The target is a histone-like protein from Bundooravirus, or possibly one domain of it: MAKYITRQITQTKVEAHIVKMNEDGTMIAEPIEPIVLEGNVSADKAQQKLNQLRKGDSPATVSKVEPTTDYYRMETTKFAELGEKIEAPEKTEQAV

The starting binder is a 125-residue nanobody: QVQLVESGGGSVQAGGSLRLSCAASGSIYRINVIGWFRQAPGKEREGVAALSTNGGKAYYANSVKGRFTVSLDNAKNTVYLQMNSLKPEDTALYYCAAHVPLYSGNEHEALFGYWGQGTQVTVSA

Numbering runs sequentially along each chain rather than by an antibody scheme. Target residues are labelled as such, and all others belong to the nanobody.

The site spans target strand residues H17, V19, M21, M27 to A29 and T61 to V65, target helix residues A43, D44, Q47 and N51, and nearby loops. The nanobody's CDR1 reaches target V19, Q47 and T61, CDR2 covers target M21 and P59, and CDR3 hydrogen-bonds to the backbone of target M27 and V62. F37, A50, L111 and F112 gather around target M27. All structures and binding effects here are computational judgments, not measurements.

## Round 1

Q: Do Y29K and V100T leave binding intact?

A: Yes, and they are predicted to improve it, so this variant becomes the incumbent, the design that later substitutions build on. Y29 only grazes target D44, and K29 has no lasting contact. Position 100 brushes target T61 either way. However, neighbouring R30 gains a salt bridge with target D44. That may explain the gain, though neither substitution can be credited alone.

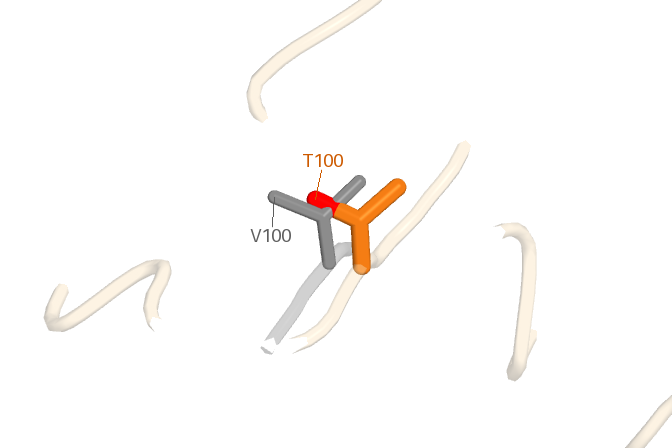
V100T, with no target residue near enough to draw; close-ups show old side chains in gray, new ones in orange and target residues in blue. Throughout, dashed lines are the polar contacts of just the one model drawn; the text follows the consensus of the predictions, so the two can differ.

## Round 2

Q: How do L102P and F112A look for binding?

A: Poor; predicted binding deteriorates sharply. In the incumbent, L102 rests against target A43 and shares a backbone hydrogen bond with target V62, while F112 meets target M27. The variant cannot be placed reliably. Proline lacks a backbone NH and alanine removes the aromatic ring, so either could be responsible.

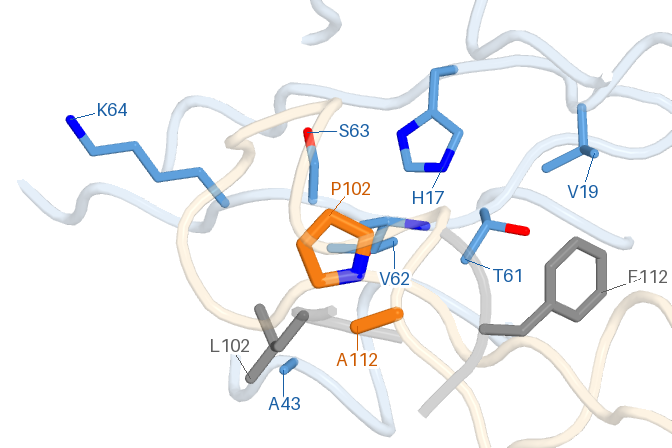
L102P and F112A overlaid on the earlier pose, with target residues including V19, A43 and V62.

## Round 3

Q: Which tag fits F112V: better, worse or tie?

A: Worse, by a wide predicted margin. With only F112 changed, the model finds no convincing complex. Valine is still hydrophobic, which suggests that covering target M27 takes the reach or flat shape of the ring.

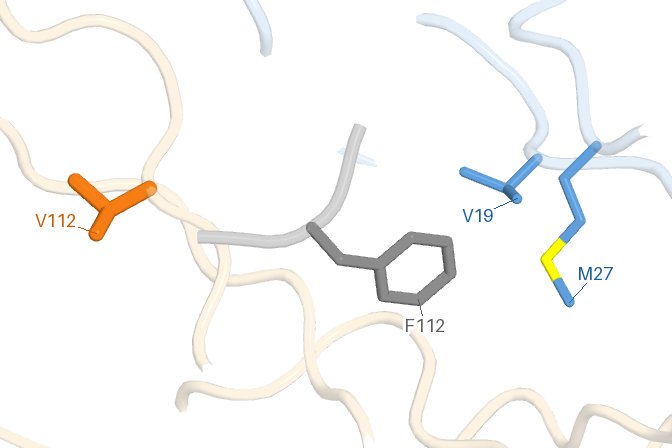
F112V overlaid on the earlier pose, with target V19 and M27.

## Round 4

Q: Which direction does binding move with V33T, G55L and Y59W?

A: Steeply downward in the prediction. Beforehand, V33 contacts target V19, G55 skims target P59, and Y59 lies against target K20 and M21. No dependable arrangement remains afterwards. A hydroxyl beside target V19 or extra bulk in CDR2 could be the problem, but the effects cannot be separated.

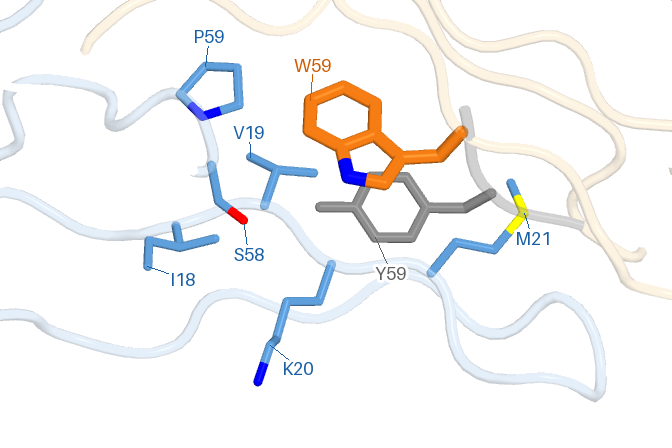
Y59W, with target residues including K20, M21 and P59.

## Round 5

Q: Are V33I, G55N and H108N together harmful or helpful to the complex?

A: Helpful, as modelled, and all three enter the incumbent. I33 keeps the contact with target V19 using a larger hydrophobic group, and N55 settles against target P59, which glycine hardly reaches. N108 retains the backbone pairing with target M27, adds a hydrogen bond to that backbone and touches target T26.

Elsewhere, N106 pairs with the backbone of target A29 and L111 reaches target V19, while G47 releases target G25 and Y59 leaves target K20. A closer overall fit is plausible, with credit going to the set.

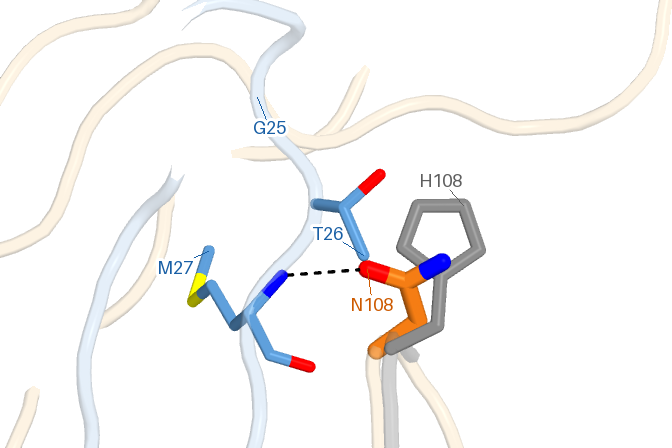
H108N, with target G25, T26 and M27.

## Round 6

Q: Should I prioritize L102N with N108F when choosing binders to make?

A: No; expected binding falls heavily. The variant has no trustworthy placement. Polar asparagine probably replaces L102 poorly against target A43 and K64, and phenylalanine at 108 offers no side-chain hydrogen bond to the backbone of target M27.

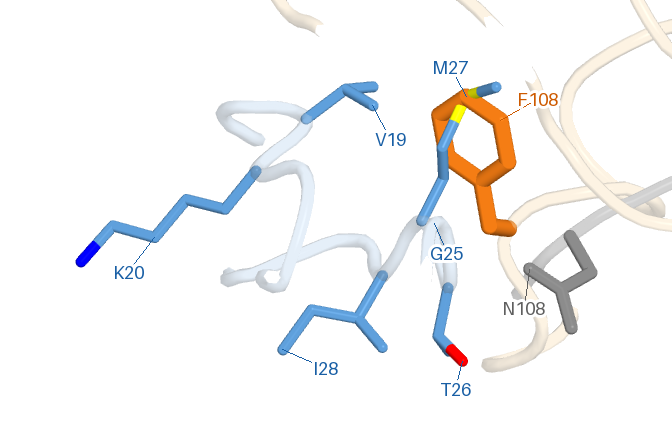
N108F overlaid on the earlier pose, with target residues including T26, M27 and I28.

## Round 7

Q: Does I28T leave binding intact?

A: Yes, predicted binding is essentially untouched, and the incumbent keeps I28. Neither side chain at this CDR1 position engages the target consistently, which probably explains why added polarity is tolerated.

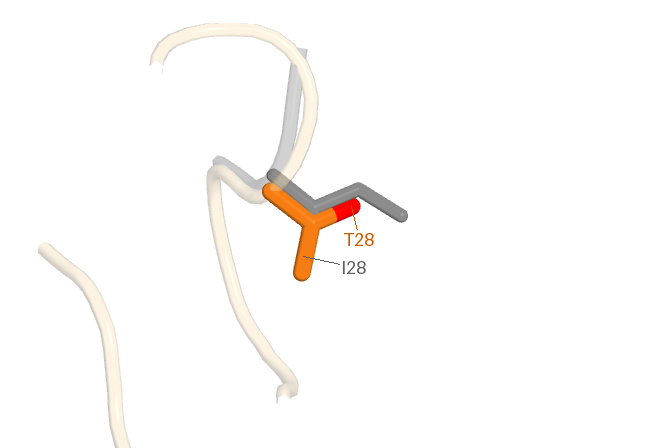
I28T, with no target residue near enough to draw.

## Round 8

Q: How does P101E look for binding?

A: Poor; computed binding is far weaker. P101 in CDR3 sits against target Q47, whereas glutamate merely brushes target T61. N32 also loses its hydrogen bond to target Q47, and L102 leaves target A43. New contacts, including Y103 with target H17, evidently fail to compensate. A negative charge may be unwelcome near target D44.

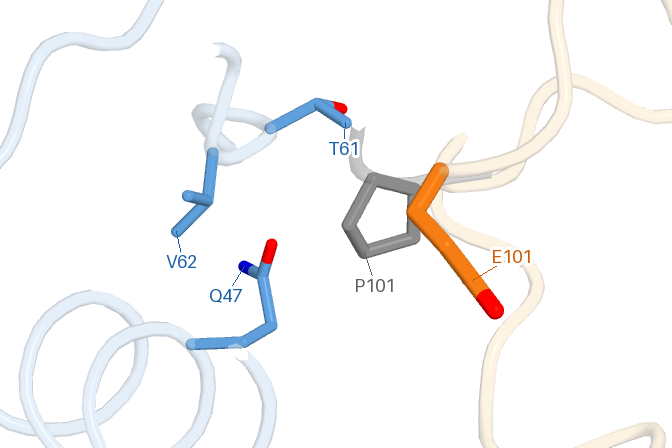
P101E, with target Q47, T61 and V62.

## Round 9

Q: Is T100N better, worse or a tie?

A: Much worse, according to the prediction. T100 scarcely touches target T61, so direct contacts do not explain why the variant lacks a reliable binding mode. Threonine and the original valine both branch at the beta carbon, which may help shape CDR3.

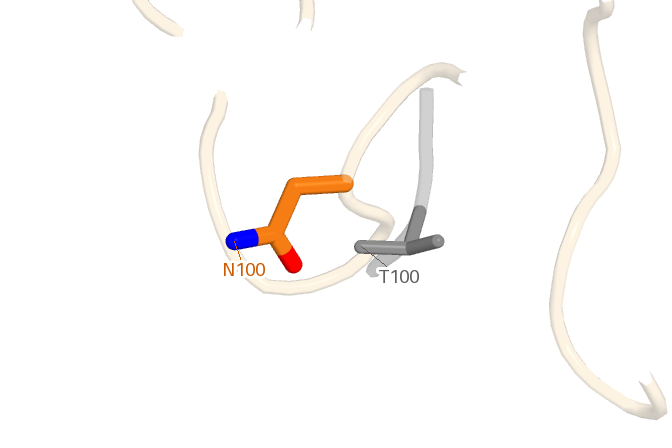
T100N overlaid on the earlier pose, with no target residue near enough to draw.

## Round 10

Q: Which way does binding move with L102N, G105L and N108W?

A: Far downward, as computed. N102 keeps the backbone bond to target V62 but loses leucine's packing against target A43 and K64. L105 loses glycine's faint touch on target A29, and W108 gives up target T26 and M27. Neighbouring contacts disappear too, suggesting that CDR3 as a whole sits less snugly.

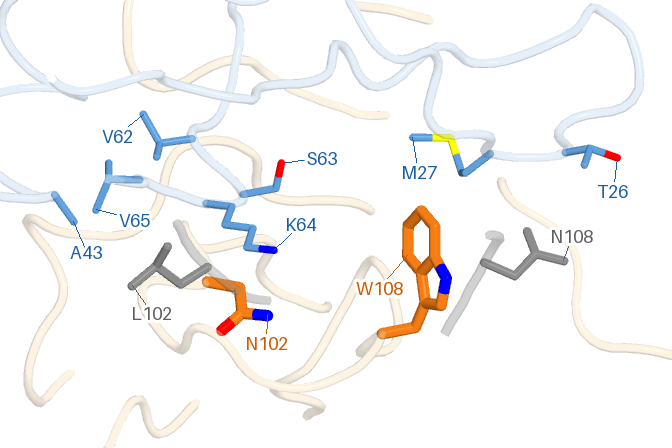
L102N and N108W, with target residues including M27, A43, V62 and K64.

## Round 11

Q: Is R30G harmful or helpful to the complex?

A: It is predicted to be very harmful. Glycine removes the salt bridge with target D44 and supplies nothing in its place. This lone substitution supports the importance of the charge pair from round 1, although a more flexible CDR1 could also contribute.

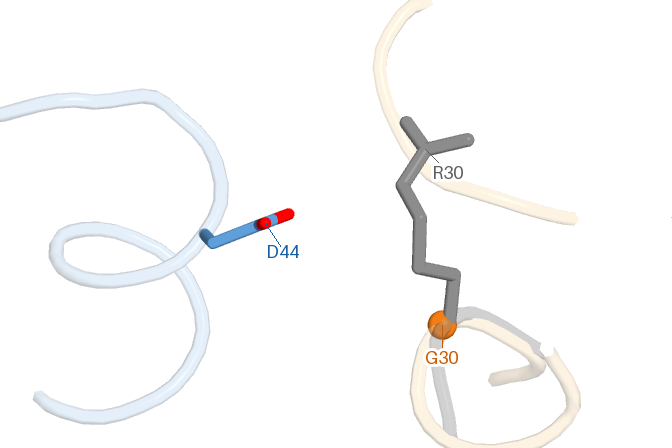
R30G, with target D44.

## Round 12

Q: Should I prioritize the combination of N32S, N55G and T100P?

A: No; modelled binding drops sharply. The shorter S32 keeps the hydrogen bond to target T61 but loses target Q47. G55 lets go of target P59, and P100 loses a marginal contact with target T61. L102 also loses its backbone bond to target V62, so proline may distort CDR3, though its share of the damage is unknown.

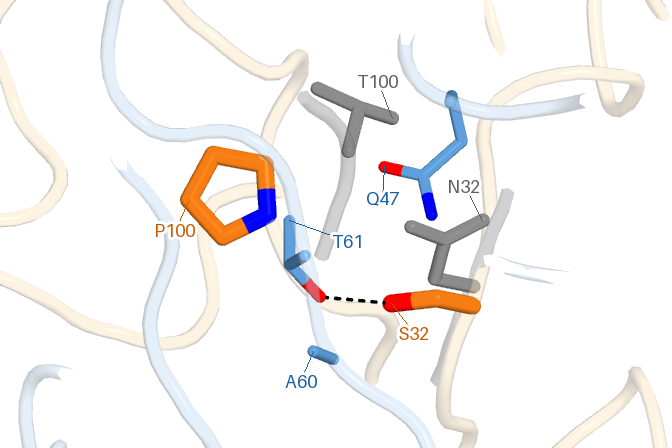
N32S and T100P, with target Q47, A60 and T61.

## Round 13

Q: Do P101I and N108H leave binding intact?

A: Yes, it is predicted to stay about level, and the incumbent stands. I101 keeps proline's contact with target Q47 and extends to target A43, D44 and T61. H108 matches asparagine's interactions with target T26 and M27. Broader contact need not bring a gain, although opposing effects could be cancelling here.

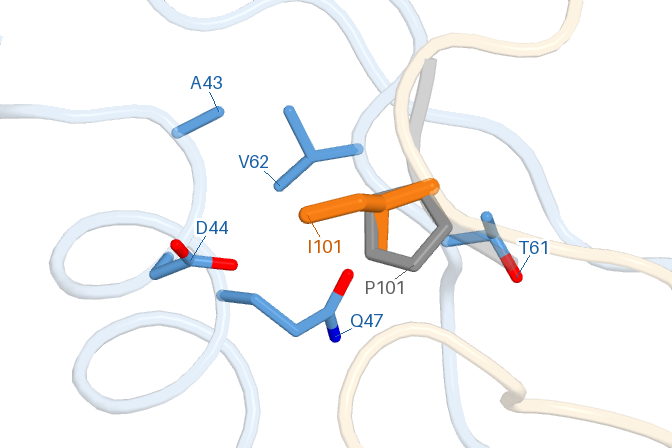
P101I, with target A43, D44, Q47, T61 and V62.

## Round 14

Q: How do H99N, L102Y and E107M look for binding?

A: Poor, with a large predicted loss. In the incumbent, H99 hydrogen-bonds to target H17 and T61 and leans on target V19, L102 meets target A43 and K64, and E107 touches target I28. No credible complex emerges for the variant. Asparagine may be too short at 99, or tyrosine too bulky at 102.

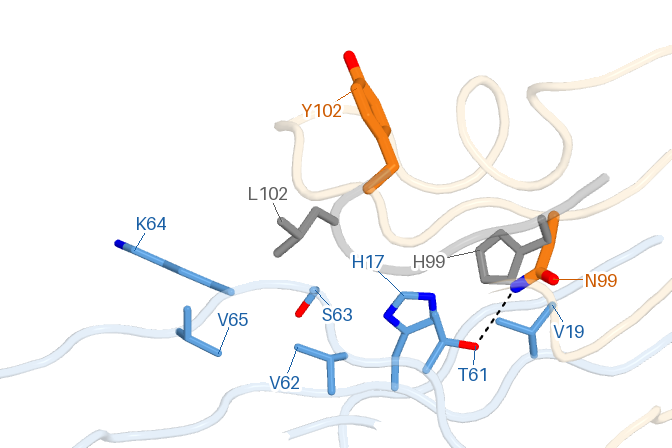
L102Y and H99N, with target residues including H17, T61 and K64.

## Round 15

Q: Which tag suits R30S, P101L and L102N together: better, worse or tie?

A: Worse, and greatly so in the model. S30 loses the salt bridge to target D44, L101 contacts target A43 instead of Q47, and N102 has only glancing contacts in place of leucine's packing and backbone bond. Round 11 suggests that losing R30 might suffice.

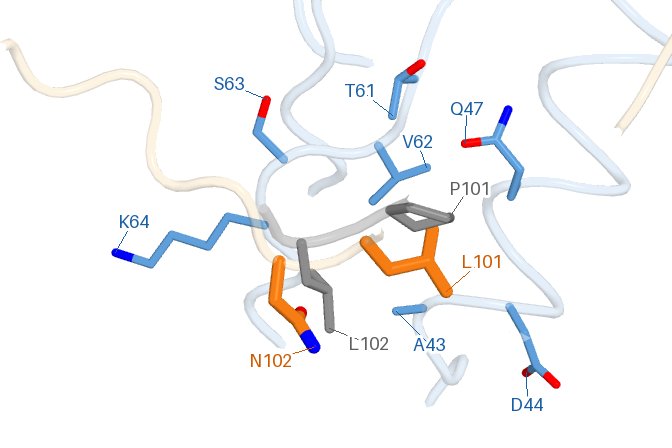
L102N and P101L, with target residues including A43, Q47 and V62.

## Round 16

Q: Which direction does binding take with E107F and L111V?

A: Strongly downward, by prediction. E107 originally touches target I28, while L111 spans target V19, M27 and I28. The variant's position is uncertain. Valine may fall short of that hydrophobic patch, but the new ring at 107 could also interfere.

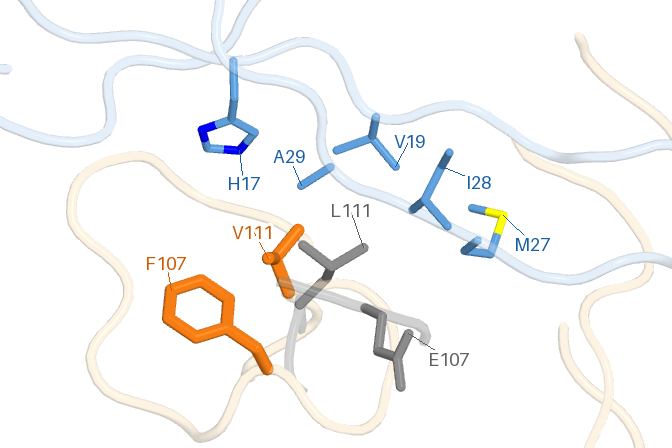
L111V and E107F, with target H17, V19, M27, I28 and A29.

## Round 17

Q: Is T100D harmful or helpful to the complex?

A: Harmful, with a severe computed loss. The variant cannot be positioned with confidence, and threonine's slight contact with target T61 again offers little explanation. Since neutral asparagine fares badly too, shape seems a likelier cause than charge alone.

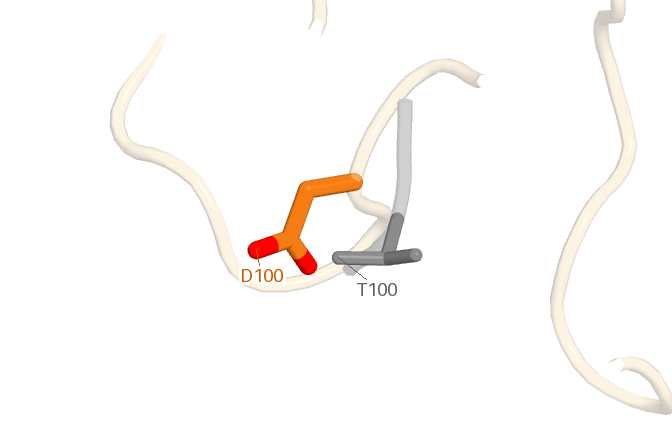
T100D, with no target residue near enough to draw.

## Round 18

Q: Should I prioritize E107S?

A: Yes; predicted binding rises, and S107 joins the incumbent. Serine gives up glutamate's contact with target I28, and the backbone pairings of N106 with target A29 and N108 with target M27 disappear. Meanwhile, N108 shifts its packing from target T26 to M27, and framework G47 regains its backbone bond to target G25. This exchange does not clearly explain the gain; perhaps the smaller residue lets CDR3 relax.

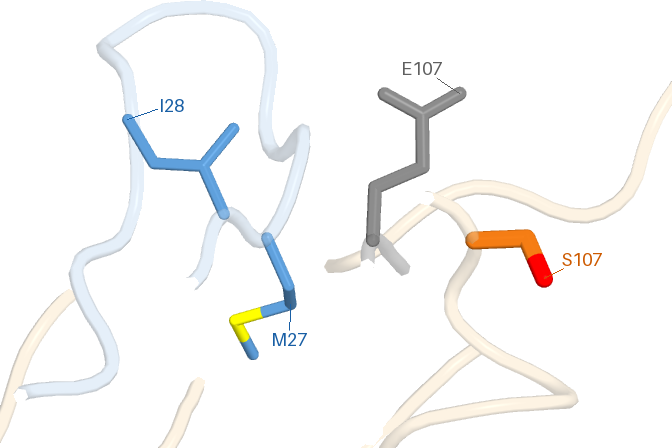
E107S, with target M27 and I28.

## Round 19

Q: Do I33E and H99R leave binding intact?

A: No, they are expected to impair it badly. I33 and H99 both rest on target V19, and H99 also bonds to target H17 and T61. The variant yields no reliable complex. Burying charges against valine is probably costly, though neither substitution is tested alone.

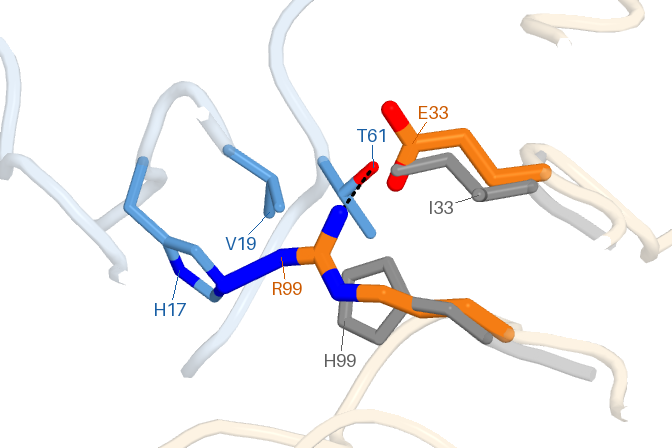
H99R and I33E, with target H17, V19 and T61.

## What this target wants

The best design comes from round 18. It carries Y29K, V33I, G55N, V100T, E107S and H108N, and is predicted to bind far better than the start, with a confidently modelled interface.

Its sequence is: QVQLVESGGGSVQAGGSLRLSCAASGSIKRINIIGWFRQAPGKEREGVAALSTNNGKAYYANSVKGRFTVSLDNAKNTVYLQMNSLKPEDTALYYCAAHTPLYSGNSNEALFGYWGQGTQVTVSA

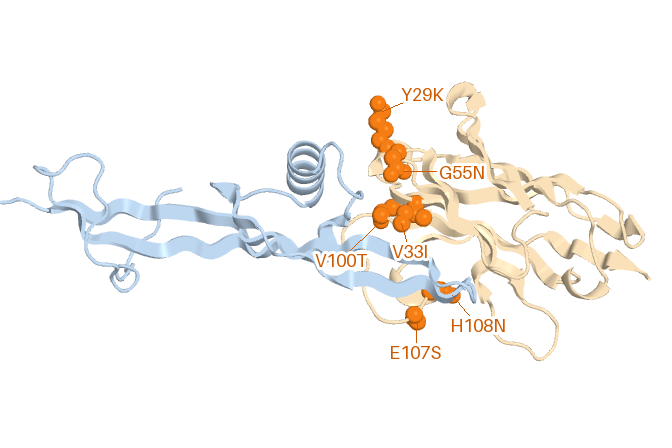
The final complex, with the target in pale blue, the binder in pale orange and side chains that differ from the start as orange spheres.

The predictions favor hydrophobic cover for target V19, M27 and I28, supplied by I33, F37, L111 and F112. The clearest evidence is at 112, where valine cannot replace the aromatic ring. Beside this patch, Y59 covers target M21, N54 and N55 meet target P59, and H99 hydrogen-bonds to target H17 and T61.

At the helix, they favor positively charged R30 opposite target D44, a hydrogen-bonding N32, and proline or possibly isoleucine at 101 against target Q47. Leucine appears to suit 102, next to target A43 and V62, although it is only ever replaced alongside other substitutions. Within CDR3, they favor a beta-branched residue at 100, serine over glutamate at 107, and asparagine or histidine at 108.

The predictions argue most directly against shrinking F112, removing R30, placing glutamate at 101, or putting asparagine or aspartate at 100. Less certainly, because these substitutions come in groups, they disfavor polar or charged replacements at 33, replacing H99, shortening L111, and large hydrophobic rings at 108.